Target, a DUF1850 domain-containing protein from Pseudomonadota: MIWKRGRALLPALSLCLSLGDFGSHAFAEGTGGTSPSVAGNHAWLEVHDDDQRRIVSLPMSAGQSWCLVWNHSVEGFPVHDCYRNRAGHMVLERSHQPDYAAGLGPVLGRGEARSDGAGGYWIENIDEPVADNRYLLRVGSPKVNHRLVKGDILISLSELAAGERVQISLRVERESSQ

Starting design, a 63-residue minibinder: MNKTKEQVLFYIEMFVMYLDRDDPFKALKKLFKKLKKLKKQGKMTKDDKEAYQEYLDNFEIDE

The site combines target strands bearing W70, H72, D81 and Y135 through R138 with a nearby patch formed by Y100, A101 and L104. The binder meets it mainly through its first helix and the following loop. All structures and binding effects here are computed, and however reasonable they seem, none has been measured. Each step alters the incumbent, the best design so far, and is compared with it.

Q: Binder E13 hydrogen-bonds to target H72 and S73, while binder D22, in helix 2, has no steady partner on the target. What do E13R and D22L do together?

A: Computed binding goes down sharply, and the variant cannot be placed reliably on the target. Arginine may be a poor substitute for a hydrogen-bond acceptor, but this step does not separate the two substitutions.

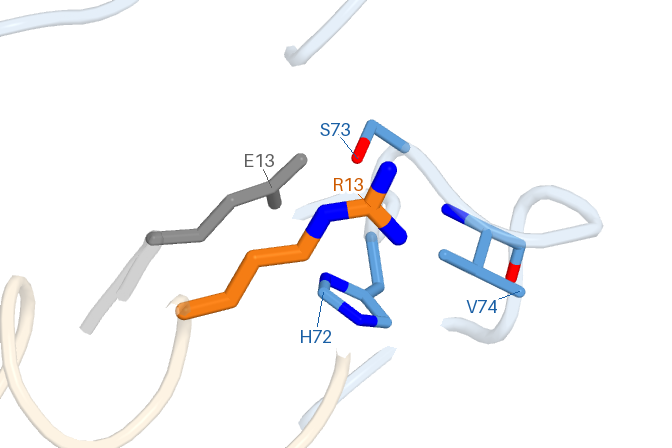
E13R is shown with the old side chain in gray, the new one in orange and target H72, S73 and V74 in blue. Each close-up shows one of several predicted models, with close polar atoms joined by dashes; the description keeps to bonds found in a majority of the models.

Q: In helix 1, binder Y11 rests against target L104. How does Y11Q fare?

A: It is predicted to bind far more weakly. No dependable pose emerges, perhaps because the smaller, polar glutamine cannot cover the leucine as an aromatic ring does.

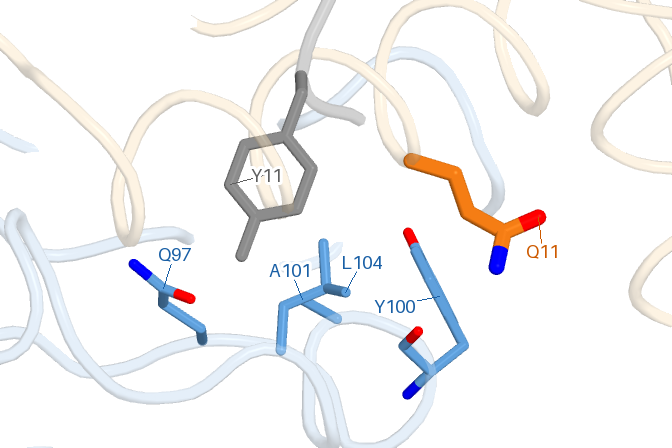
Y11Q appears beside target Y100, A101 and L104.

Q: Binder D22 makes no lasting target contact. What happens with D22M alone?

A: The substitution is predicted to be very harmful, leaving the binding mode uncertain. The contacts do not explain why. Since leucine is also hydrophobic, D22L may have contributed to the first result.

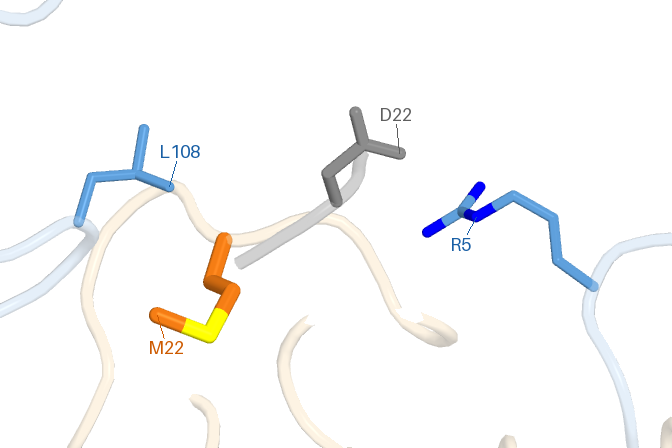
D22M is drawn with target R5 and L108.

Q: Binder R21, in the loop, forms a salt bridge with target D81 and a hydrogen bond with target Y83. What follows from R21V?

A: It is expected to reduce affinity greatly, and no convincing complex forms. A short, uncharged valine side chain can supply neither interaction, which is the likely cause.

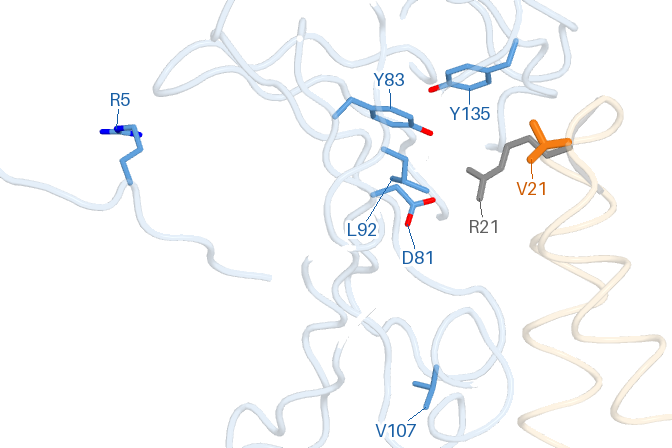
R21V is shown near target D81, Y83 and Y135.

Q: Early in helix 1, binder E6 lies against target Y100. What does the charge reversal E6K do?

A: Computed binding goes up, and this variant replaces the starting design as the incumbent. K6 keeps the Y100 contact and adds a salt bridge with target E75. Facing that acid with a positive charge instead of a negative one probably accounts for the gain.

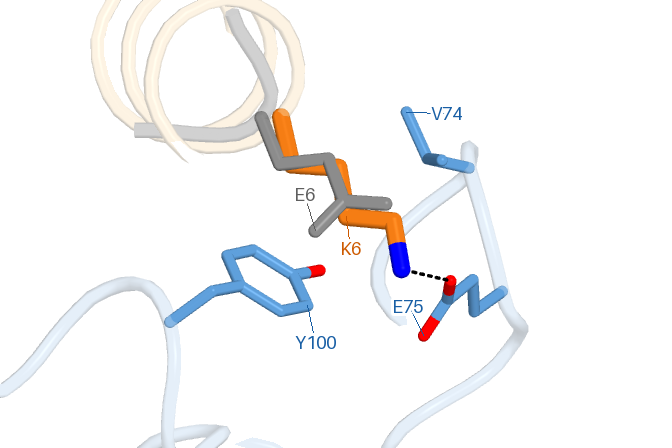
E6K appears with target V74, E75 and Y100.

Q: Binder K3 touches target Y100, and binder E13 bonds to target H72 and S73. What is the effect of K3L with E13K?

A: The pair is predicted to weaken binding severely. With no trustworthy pose, losing the glutamate's hydrogen bonds is a plausible explanation, though K3L may share the blame.

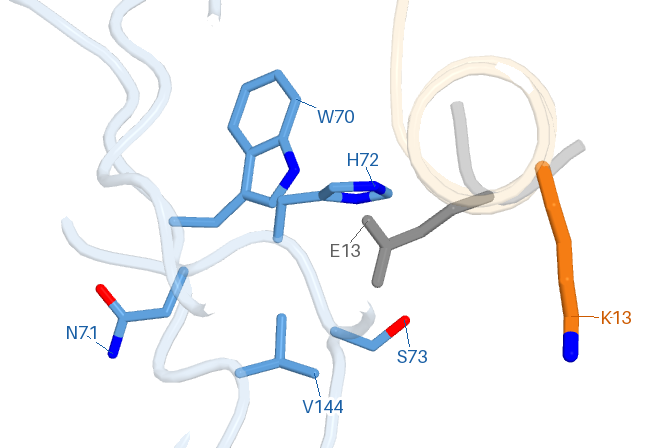
E13K is drawn beside target W70, H72 and S73.

Q: Binder M17, ending helix 1, nestles against target W70, L137 and H146, and binder I61, in the tail, touches target I2. How do M17V and I61L fare?

A: Computed binding falls steeply, and the binder's placement becomes unclear. Valine is shorter than methionine and less suited to a helix, so it may leave the site underfilled, but its effect is not isolated.

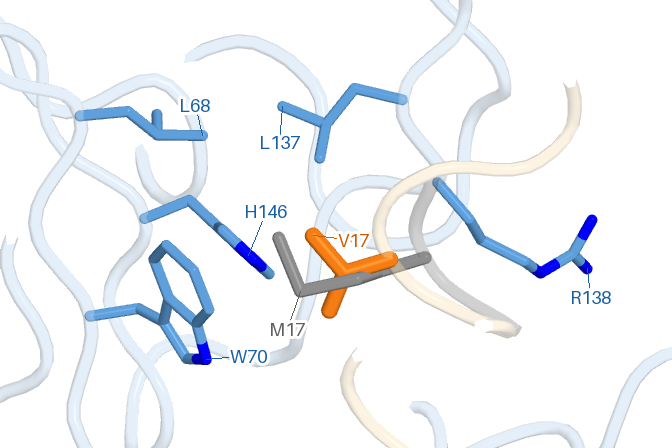
M17V is shown among target W70, L137, R138 and H146.

Q: What if that same methionine becomes aromatic, through M17F, while F25D changes a helix 2 position with no steady target contact?

A: This variant is predicted to bind much more weakly and has no reliable pose. A rigid ring may not fit where methionine bends, or the new aspartate may disturb the binder's fold.

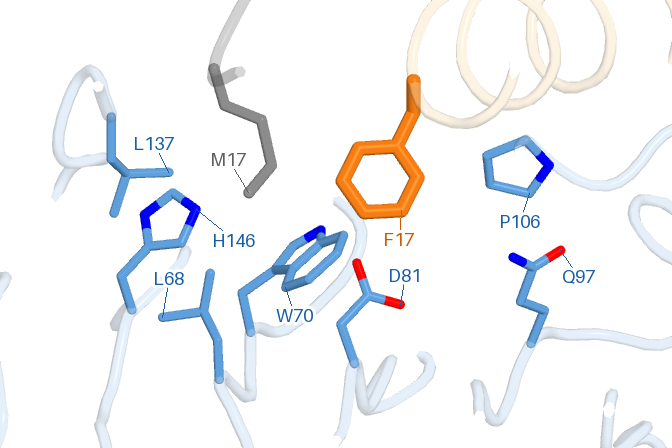
M17F appears with target L68, W70, L137 and H146.

Q: Binder L19, in the loop, shares a backbone hydrogen bond with target L136 and contacts target L136, R138 and R165. What does L19P do?

A: It is predicted to strengthen binding and joins E6K in the incumbent. P19 still touches L136 and R165, although the backbone bond and R138 contact disappear, and binder D23 gains contact with target L108. Proline may hold the loop in a suitable shape, outweighing the losses.

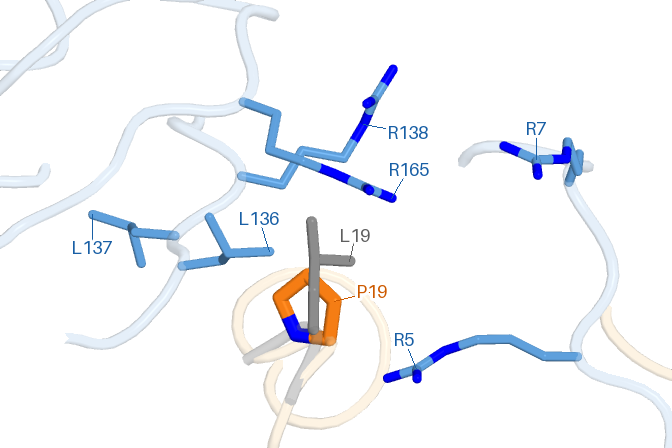
L19P is drawn near target L136, R138 and R165.

Q: Next along the loop, binder D20 touches target L136 and hydrogen-bonds to its backbone. How does D20F fare?

A: Computed binding goes down a long way. The ring meets target Y83, V130 and Y135, but the binder shifts, separating its M17 from target L137 and its P19 from target L136. Making room for the bulk seems to cost better packing elsewhere.

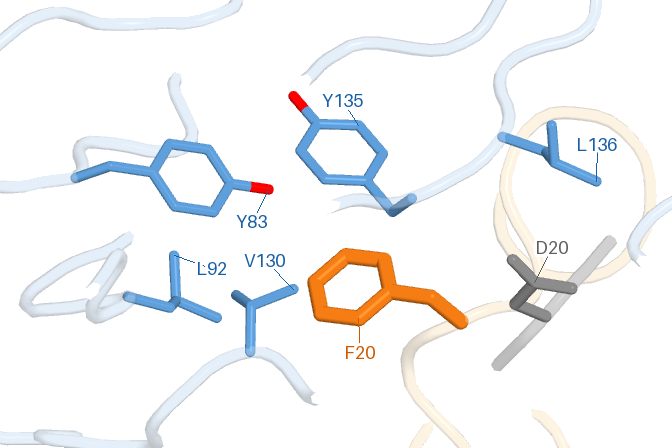
D20F is shown with target Y83, V130, Y135 and L136.

Q: Binder E13 now leans on target H72 and hydrogen-bonds to target S73. What comes of E13M by itself?

A: It is expected to reduce affinity drastically, with no clear binding mode. Methionine has similar reach but no carboxylate. Together with the arginine and lysine variants, this suggests that the position needs a good hydrogen-bond acceptor.

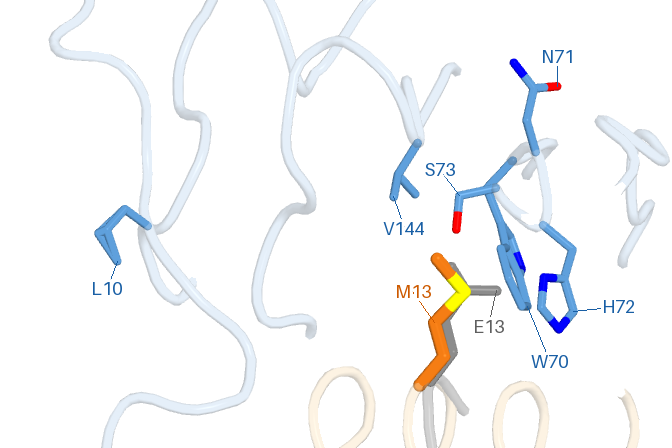
E13M appears beside target W70, H72 and S73.

Q: Binder Y18 sits against target L68, W70, Y135 and L137 and hydrogen-bonds to target D81. What does Y18G change?

A: The design is predicted to bind far more weakly. Glycine only grazes target W70, L136 and L137, the pose moves, and binder M17 loses its hold on W70 and L137. The ring probably anchors this part of the loop.

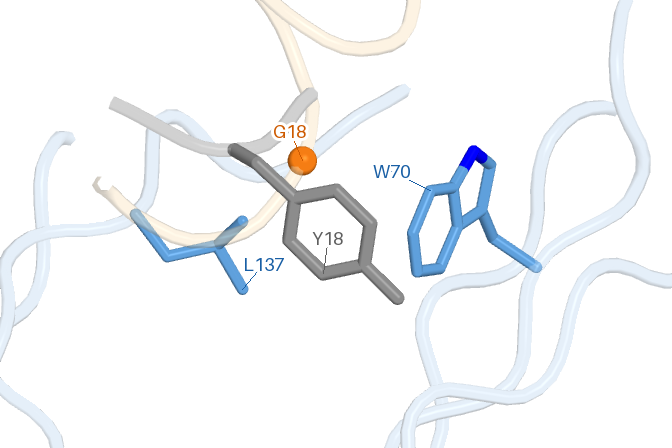
Y18G is drawn with target W70 and L137.

Q: What happens when D20G removes the binder side chain that bonds to the backbone of target L136?

A: It is predicted to be harmless but brings no gain, so the incumbent keeps D20. Glycine makes no steady target contact, and the shifted binder adds contacts from its Q7 to target L104 and its V16 to target W3. The aspartate appears dispensable, pointing to bulk as the trouble with D20F.

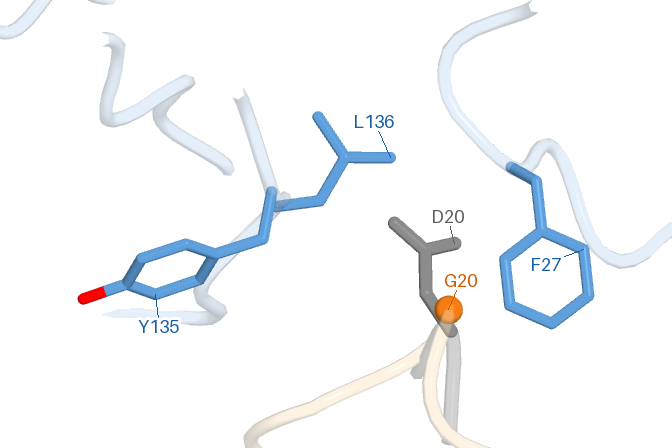
D20G is shown near target Y135 and L136.

Q: Binder P19 rests on target L136 and R165. How does P19R fare?

A: Computed binding goes down. The new arginine puts its positive charge near target R165, so repulsion is a likely cause, possibly along with the loss of proline's stiffness.

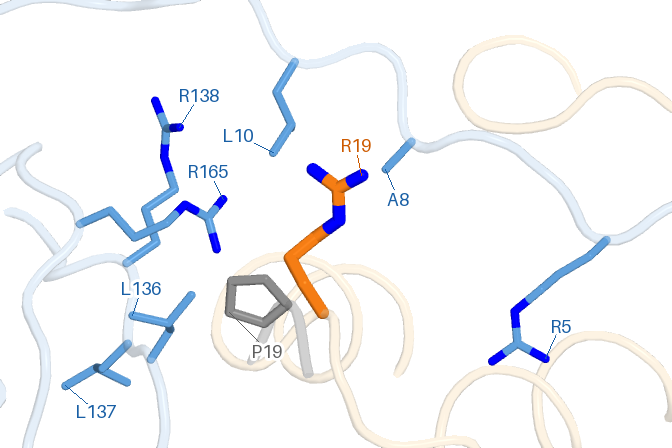
P19R appears with target L136, R138 and R165.

Q: Neither binder F25, in helix 2, nor binder Y55, in helix 3, consistently touches the target. What do F25A and Y55L do?

A: Together they are expected to enhance affinity, and both enter the incumbent. The new side chains also lack steady target contacts, but binder I12 now meets target W3, binder E13 regains its bond to target H72, and binder L56 makes a backbone hydrogen bond to target K4. The helices may settle differently, though neither substitution can be credited alone.

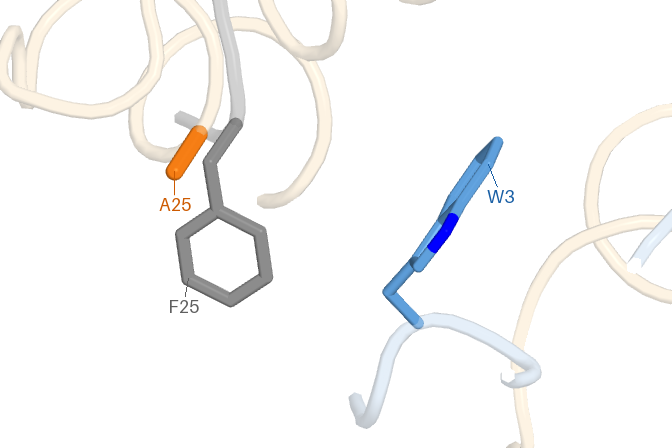
F25A is drawn with target W3.

Q: Binder D23, in helix 2, lies against target L108. What is the effect of D23R?

A: It is predicted to weaken binding. In a shifted pose, R23 touches target L92 and forms a salt bridge with target D81, while binder R21 loses its own bridge to that residue. The arginines apparently compete for one partner.

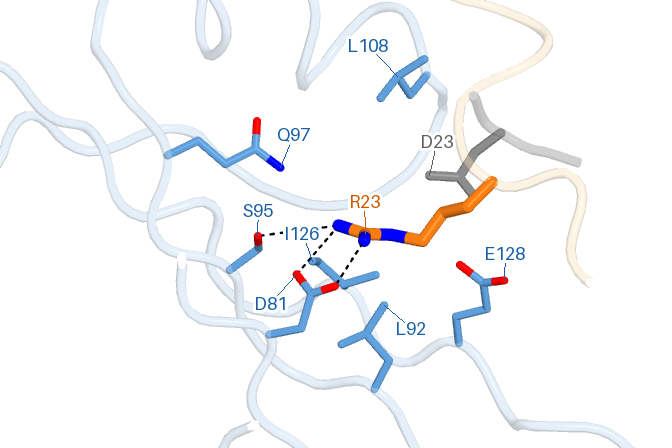
D23R is shown beside target D81, L92 and L108.

Q: Binder Q7 contacts target Y100 and L104 and bonds to the backbone of target A102. Binder F10 sits among target H72, V79, Q97, P98 and A101. How do Q7M and F10K fare?

A: The combination is predicted to be very harmful. M7 touches target A101 and L104, while K10 retains V79 and Q97 and hydrogen-bonds to target S95. Binder K6 loses its salt bridge. Putting a charge in the ring's place may be costly, but so may losing the glutamine's hydrogen bond.

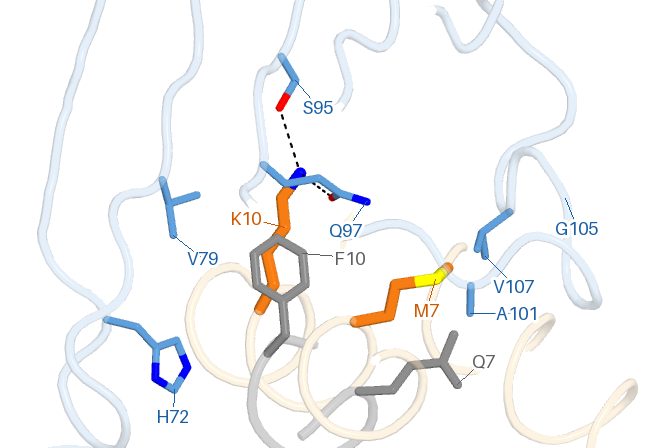
Q7M and F10K appear with target H72, V79, S95, Q97 and A101.

The best design overall carries E6K, L19P, F25A and Y55L, and is predicted to bind far more tightly than the start: MNKTKKQVLFYIEMFVMYPDRDDPAKALKKLFKKLKKLKKQGKMTKDDKEAYQELLDNFEIDE

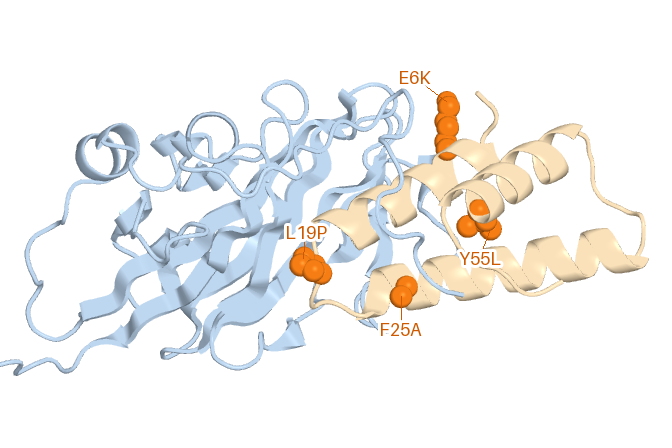
The final complex shows the target in pale blue, the binder in pale orange and the side chains that differ from the start as orange spheres.

For this target, the predictions favor a first helix with aromatic side chains at binder positions 10 and 11, a positive charge at 6 facing target E75, and glutamate at 13 for target H72 and S73. Flexible methionine suits position 17, although the evidence there and at 10 comes only from paired substitutions. In the binder's loop, they favor tyrosine at 18 against target W70 and L137, proline at 19, and arginine at 21 paired with target D81. Smaller residues at binder positions 25 and 55 are predicted to be helpful as a pair.

The predictions argue against a bulky ring at binder position 20, where glycine is tolerated, and against hydrophobic replacements for binder D22. They also disfavor a positive charge next to target R165 and a second arginine competing for target D81.